# Shaping a minibinder against a DAC domain protein

This site poses a mixed chemical problem: leucine-rich helices lie beside exposed strand edges, with charged side chains scattered around both. A binder has to cover the greasy surface while finding partners for the polar groups it takes out of water.

The target is a DAC domain-containing protein from Planctomycetota: MAATKADATLLRFARAAATLAAGRDADALLLLLDDPAPWDDLLAIDPRPRIVVASSHDEVLAGAEKQGIATVRLKMAMADAAVNERLTQALLESVADELLKPGASVVAVYSAFDDELIDSLSEIRLTEHLGRLTARDLQRLETQVPLDTLKLVVDLAVEIGREGREGKPVGALFVVGDHRKVMQQSHAACFDFVKGYSRKERSLFDAKVREGIKEFAQLDGAFIVASDGVVEASCRIIDTAPVEITLTTGLGARHWAAAAITRNTHAVSVAVSQSSGTVRIFLNGEVVLRIEPLRRAMKWREFDSEPQPQPQKSATSGNPS

The starting design is a 63-residue minibinder: MFEAFKTFFVRLLILRLALDADRDDDDDDDYDYLVEDFNGDLFRFRNKGGEATLKRIRRRRRR

This is the structural model for those sequences.
């Protein structure tokens, strides 16, 4: 009886979502489910966009897969994570599994307020979704570094690592956020080429500023970037460097300073390796993300594509879950 | 917990990078990147002919 009421509620929202998706050019219906669903009734919906089922529960995923419905696995159950976190994970996994393109739109069906019944639907465009999540989630984080600001710095760092300057590799260090504390734990080299410009003239959101920064990336020291994307200082020497991280990983002094400053402040560091062009993102003294260019022949021989969801009897070393 | 926020933040950043890979740029070259997070999850960022993709990948087992 409870499952039958829950099924009727799900179907009501799914039918409304399908109508909306069909009229709005959405690429899929995204169903966030914690319980098995009436699959035959879902597949009978007309018009019916492609359905993607996201769940942390094996029996939900198995049920959908038996019907040929695309699935993505969530690491977080509904009771353990806010709906926005689960939606973001579902979207990332869908893109990573090539079920959706990065610019896709979906109509999502989920429970936002009652973990027993579906109660919500939303039209989501990935770009708009990230914009809204970033603003909301920053109120909950101690770092205070907007995602858009960090992305801008990471893109710049990747460009520096890829392009170099005059045929030579170039390293760089950006320290983003918590800039007053970062300034206190650093000191100036000879010249700060951004000093004296207005804040508008020092914003990384301006393409001319970004091009200027790439020209000056060859100089020693760090760029200090405020949370709003303004370059507050250039050519800064970070006063603290961890020893253990450098010795264990073989990373140089730049990366050592990058880790140390994020341990002592709420800043996020983005470092470009002069030797490899690899970009590393540091949070709280740790490398949390590594981005490196891949040469086709050498590095891809060490990796496989993610396997299709088919039985791989000889390739699996563990039991299916 | 800080581990949960770290995971969520990193996943947001990965998705944000993937969503802007097809923006208009004047010097858009084909590129191919390995992205690795702190848990060892691997992703390939690829831009071929102006079309950007993100795909989960795995290291080959040596045995």
């Amino acid at each position: 009886m409870a499952a039958t009421k829950a099924d009727a509620t799900l179907l009501r929202f799914a039918r409304a979502a399908a109508t909306l998706a069909a009229g709005r050019d959405a690429d899929a219906l995204l169903l966030l489910l914690d319980d098995p669903a009436p699959w035959d009734d879902l597949l009978a919906i007309d018009p019916r966009p492609r359905i993607v089922v996201a769940s942390s529960h094996d029996e939900v995923l198995a049920g959908a897969e038996k019907q040929g419905i695309a699935t993505v696995r969530l690491k977080m159950a509904m009771a353990d994570a806010a709906v926005n976190e689960r939606l973001t994970q579902a979207l990332l996994e869908s893109v990573a599994d090539e079920l959706l393109k990065p610019g896709a739109s979906v109509v999502a069906v989920y429970s936002a307020f009652d973990d027993e019944l579906i109660d919500s639907l939303s039209e989501i465009r990935l770009t708009e979704h990230l914009g809204r999540l970033t603003a909301r989630d920053l109120q909950r984080l101690e770092t205070q570094v907007p995602l858009d600001t960090l992305k801008l710095v990471v893109d710049l760092a990747v460009e520096i690592g890829r392009e170099g300057r005059e045929g030579k590799p170039v390293g760089a260090l950006f320290v983003v956020g918590d800039h007053r504390k970062v300034m206190q734990q650093s000191h100036a080299a000879c010249f700060d080429f951004v000093k004296g410009y207005s804040r508008k003239e020092r914003s990384l959101f301006d393409a001319k500023v970004r091009e200027g920064i790439k020209e000056f990336a060859q100089l020693d020291g760090a760029f200090i970037v405020a949370s709003d994307g303004v370059v507050e200082a250039s050519c800064r020497i970070i006063d603290t460097a961890p020893v253990e991280i450098t010795l264990t990983t073989g990373l140089g002094a730049r990366h050592w300073a990058a880790a140390a400053i994020t341990r002592n402040t709420h800043a996020v560091s983005v470092a470009v390796s002069q030797s490899s062009g690899t970009v590393r993102i540091f949070l709280n003294g740790e490398v949390v993300l590594r981005i490196e260019p891949l040469r086709r022949a050498m590095k891809w021989r060490e990796f496989d594509s993610e396997p299709q969801p088919q039985p791989q009897k000889s390739a699996t070393s563990g039991n299916p879950s | 917990m800080f581990e949960a926020f770290k995971t969520f933040f990193v996943r947001l950043l990965i998705l944000r990078l993937a969503l802007d890979a097809d923006r208009d740029d004047d010097d858009d070259d084909d590129y191919d990147y390995l992205v690795e997070d702190f848990n060892g999850d691997l992703f390939r960022f690829r831009n071929k002919g102006g079309e950007a993709t993100l795909k989960r990948i795995r290291r080959r087992r040596r045995r």

All structures and outcomes here are computed predictions, not experimental measurements. The binder lays its helix against the target's leucines, and its first and third strands pair with the target's backbone. Each mutant is made from the best design so far and compared with it.

## The third strand's backbone pairing

The first mutant is R58F, in the binder's third strand, where Arg58 makes a backbone hydrogen bond with target Asp304. Predicted affinity is about the same, and the change is not kept. Phe58 finds no steady partner, which suggests that this position contributes little at this stage.

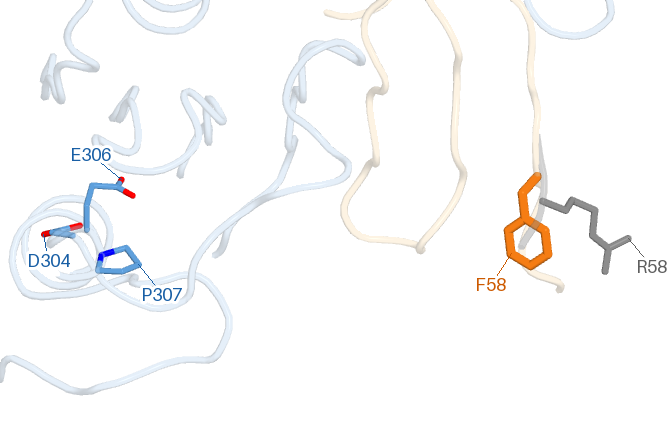
R58F near target Asp304 and Glu306, with the old side chain in gray, the new one in orange and target residues in blue. Only one of the repeated predictions is pictured each time, with dashes for its possible hydrogen bonds; the text counts only contacts that most of the models share.

## Along the helix face

R16K changes a helix arginine that forms a salt bridge with target Asp148 and lies against Leu130, Leu147 and Lys151. Predicted affinity rises, and this becomes the best design so far. Lys16 retains the salt bridge and the Lys151 contact. It gains no partners, so the contacts do not explain the improvement, though a smaller charged group may fit more easily.

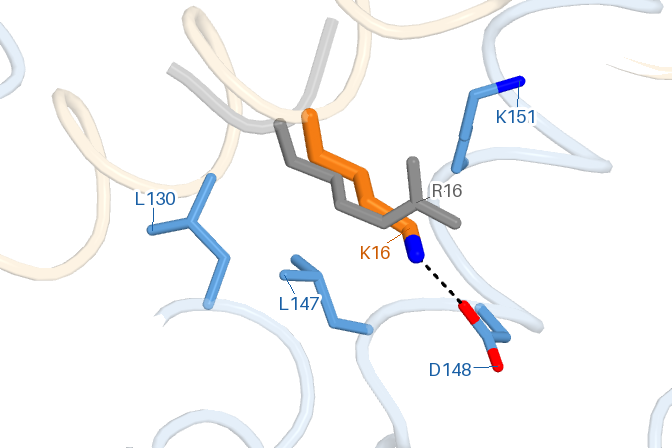
R16K with target Leu130, Leu147, Asp148 and Lys151.

Two turns earlier, F9V replaces a ring that touches target Leu141, Leu150 and Leu283. The change is predicted to impair binding and is dropped. Of those three, Val9 reaches only Leu141, probably leaving hydrophobic space unfilled. Valine's branching near the backbone also tends to suit helices poorly.

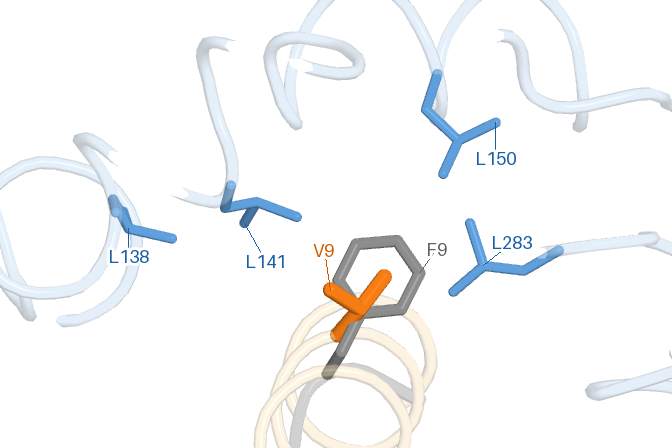
F9V among target Leu141, Leu150 and Leu283.

## Around target Phe303

In the binder's first strand, Leu34 pairs its backbone with target Glu292 and rests its side chain on Leu294 and Phe303. With L34F, predicted affinity falls, so leucine stays. Phe34 keeps these partners and adds target Trp300, but binder Glu36 stops packing against target Arg290, and binder Arg59 leaves Phe303. The ring may win its extra contact by crowding its neighbors.

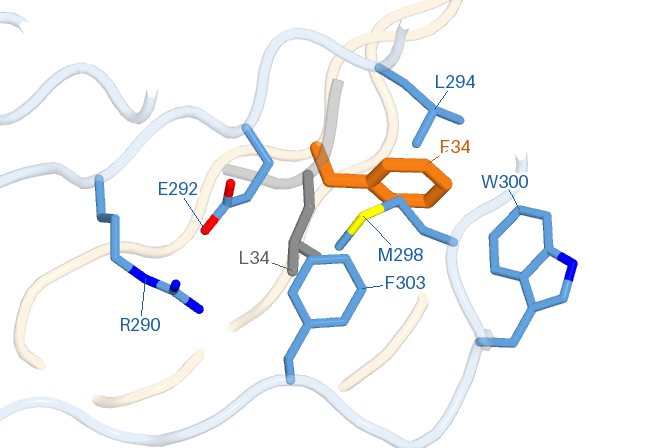
L34F with target Glu292, Leu294, Trp300 and Phe303.

I57W enlarges a third-strand isoleucine that also leans on target Phe303. This mutant is predicted to bind more weakly and is set aside. Trp57 makes no lasting contact with the target, so the broad indole probably cannot settle where isoleucine fits.

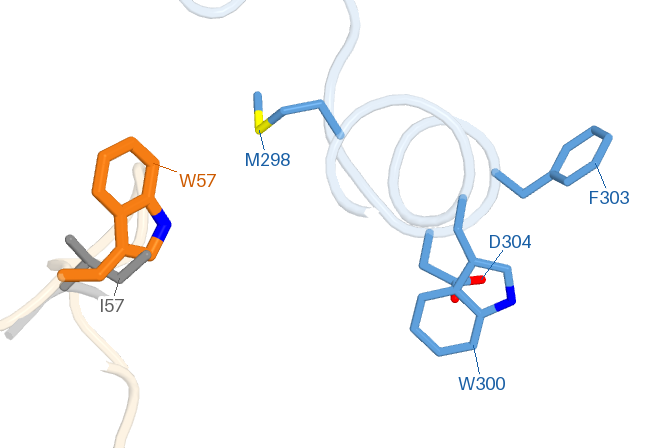
I57W beside target Trp300 and Phe303.

## Against the target's helices and adjoining loops

Late in the binder's helix, Leu19 touches target Pro102, Thr127 and Leu130. Shortening it with L19V is predicted to improve binding, and the change joins R16K. Val19 keeps Pro102 and Thr127 and, in this model, trades Leu130 for Leu126, while binder Asp22 comes against Pro102. A compact side chain may let this end of the helix sit more snugly.

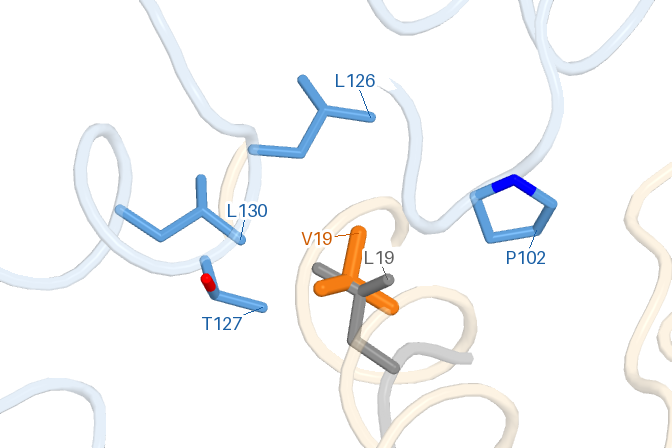
L19V with target Pro102, Leu126, Thr127 and Leu130.

R11T removes a helix arginine that hydrogen-bonds to target Gln89 and lies along Leu92, close to the like charge of Lys75. Predicted affinity falls sharply, and Arg11 is retained. The mutant cannot be placed reliably on the target, so its contacts are unknown. Arginine's reach and helix preference plausibly outweigh any repulsion from the lysine.

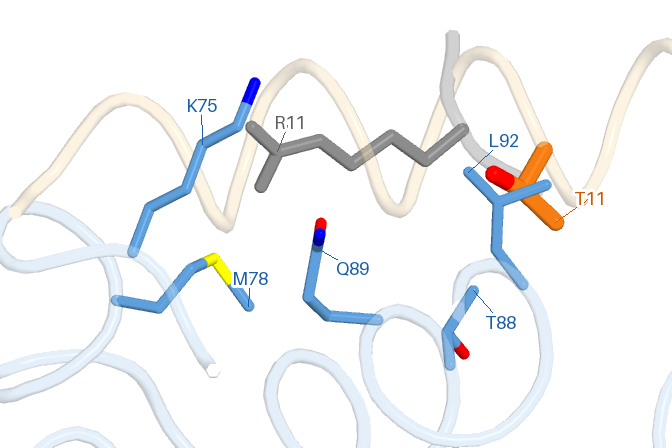
R11T laid onto the earlier design's pose, near target Lys75, Gln89 and Leu92.

L54F alters a third-strand leucine that meets Val95 on a target helix. The result is a large drop in predicted affinity, and the change is discarded. Phe54 still touches Val95, but the binder shifts, and its Lys6 loses both the salt bridge to target Glu286 and contact with Val288. Making room for the ring seems to disturb distant parts of the interface.

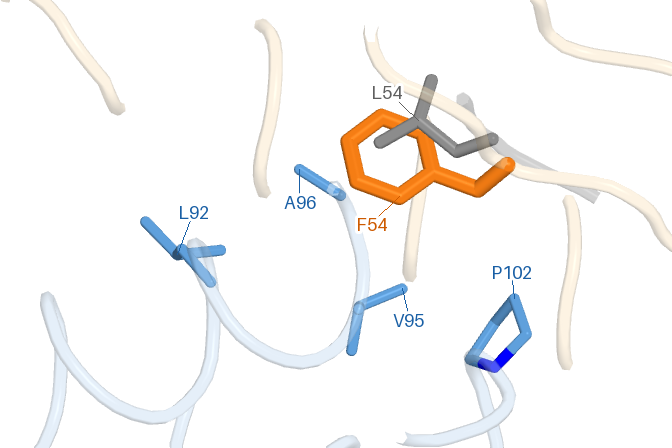
L54F near target Leu92, Val95 and Ala96.

## The strand edge around target Arg290

Binder Glu36, in the first strand, holds target Arg290 through a backbone hydrogen bond, side-chain packing and a salt bridge. E36Y is predicted to impair binding severely and is not kept. Tyr36 preserves the hydrogen bond and packing, and also reaches target Phe303, which binder Ile57 no longer touches. The likely cost is the salt bridge, which a neutral ring cannot supply.

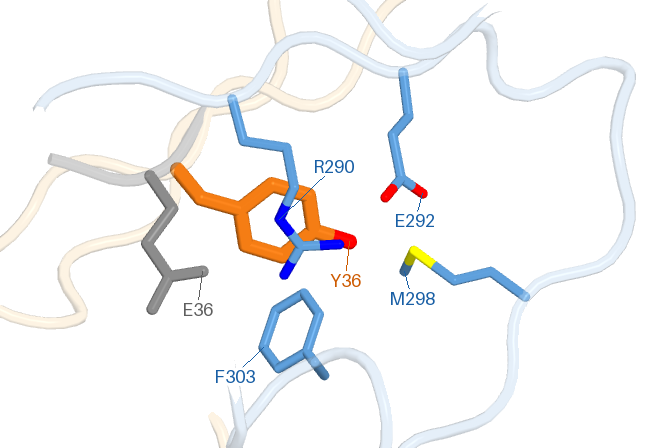
E36Y with target Arg290, Glu292 and Phe303.

Next door, D37Y replaces an aspartate that only grazes target Val288 and Leu289. Predicted affinity falls steeply, so Asp37 remains. No dependable bound arrangement emerges, and the sparse original contacts do not explain why. Aspartate may help shape the binder's own backbone as it enters a loop.

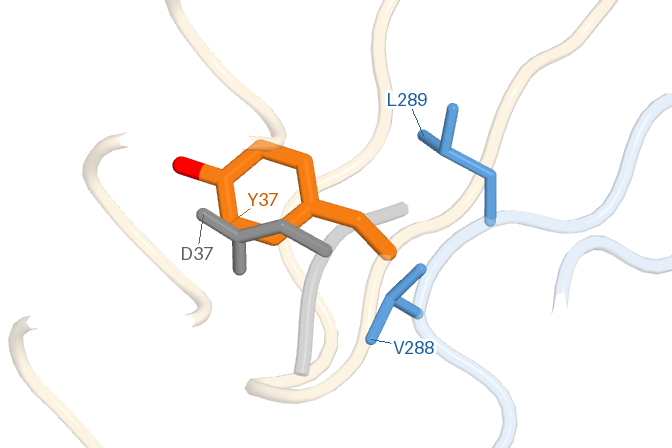
D37Y beside target Val288 and Leu289.

E36F returns to the glutamate paired with target Arg290, this time with a ring lacking a hydroxyl. Here too the predicted loss of affinity is large, and glutamate stays. The modelled complex is too uncertain to read, but the two aromatic mutants together suggest that this position needs its negative charge, tolerates rings poorly, or both.

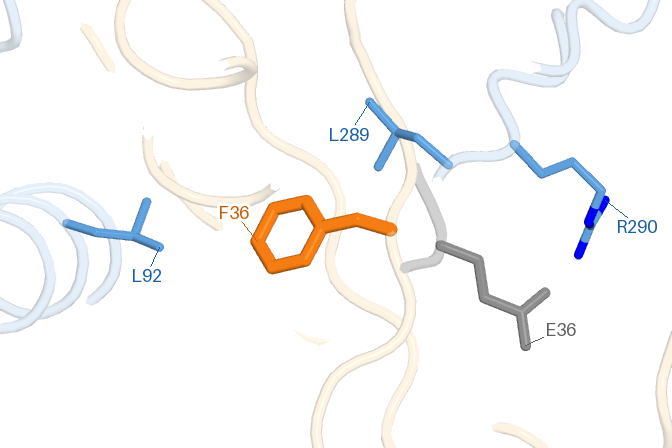
E36F laid onto the earlier design's pose, with target Leu289 and Arg290.

## The middle and far end of the helix

V19W puts the largest side chain where binder Val19 meets target Pro102, Leu126 and Thr127. The change is predicted to impair binding greatly and is rejected. The mutant has no trustworthy docked position. With valine favored over leucine and tryptophan far behind, limited space is the simplest inference.

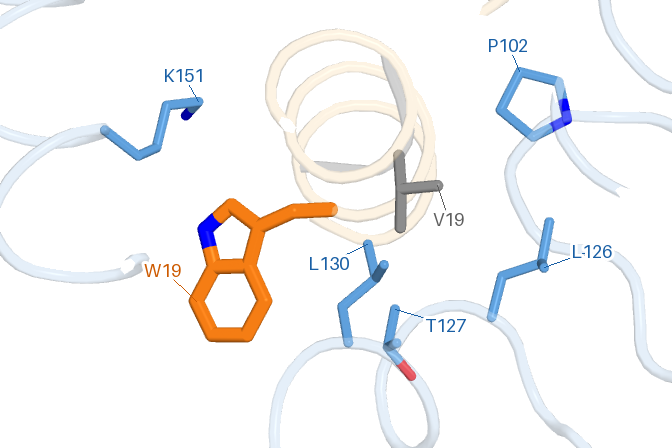
V19W laid onto the earlier design's pose, near target Pro102, Leu126 and Thr127.

In mid-helix, binder Leu12 nestles among target Thr88, Leu130 and Leu147. Predicted affinity falls a long way with L12F, so leucine is kept. Phe12 exchanges Thr88 for target Thr134, while binder Leu13 loses target Leu150 and binder Lys16 loses target Leu147. The rigid ring probably wedges neighboring side chains away from the surface.

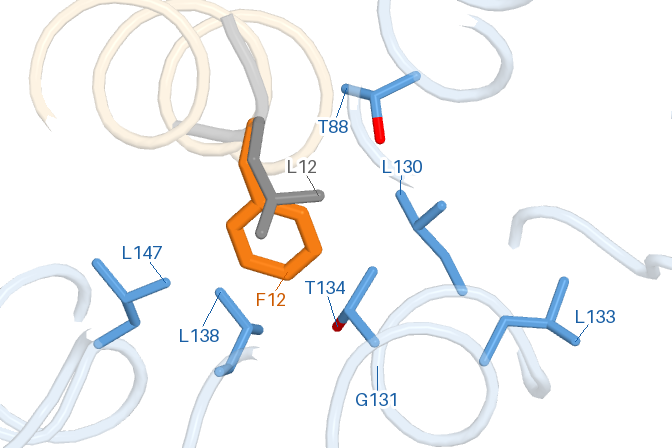
L12F among target Thr88, Leu130, Thr134 and Leu147.

L17M/D22Y changes two helix residues: Leu17, which touches target Lys151, and Asp22, which touches target Pro102. Predicted affinity rises, and both changes are carried forward. Each keeps its partner, with Met17 adding target Ile291 and Tyr22 adding target Gly103 and Thr127. Flexible methionine may bridge toward the target's strand while tyrosine covers exposed loop surface, but neither is tested alone, so the credit cannot be divided.

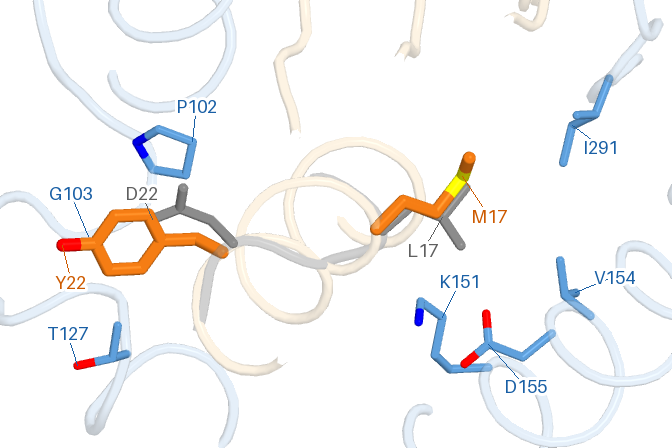
L17M/D22Y with target Pro102, Gly103, Thr127, Lys151 and Ile291.

## The whole interface

The best design overall carries R16K/L17M/L19V/D22Y. Its interface is modelled with confidence, and its predicted affinity is far above that of the start.

Its sequence is: MFEAFKTFFVRLLILKMAVDAYRDDDDDDDYDYLVEDFNGDLFRFRNKGGEATLKRIRRRRRR

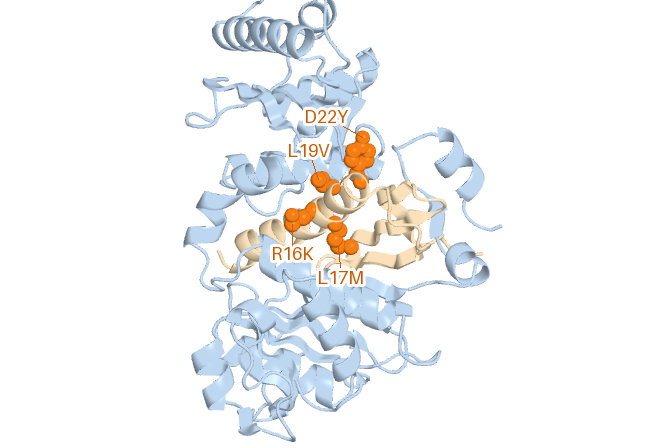
The final complex, with the target in pale blue, the binder in pale orange and the side chains that differ from the start as orange spheres.

The predictions favor a binder helix whose hydrophobic side chains are sized to their sites: a ring at Phe9, leucine at position 12 and a compact Val19, with Met17 and Tyr22 favored as a pair. Charged residues flank this face, with Lys16 meeting target Asp148 and the long Arg11 lying across target Leu92.

Along the strands, they favor backbone pairing with the target, an acidic Glu36 opposite target Arg290, aspartate at binder position 37, and aliphatic side chains at binder Leu34, Leu54 and Ile57. They argue against shrinking binder positions 9 and 11, and against aromatic bulk at 12, 19, 34, 36, 37, 54 and 57, even where a ring picks up a new contact.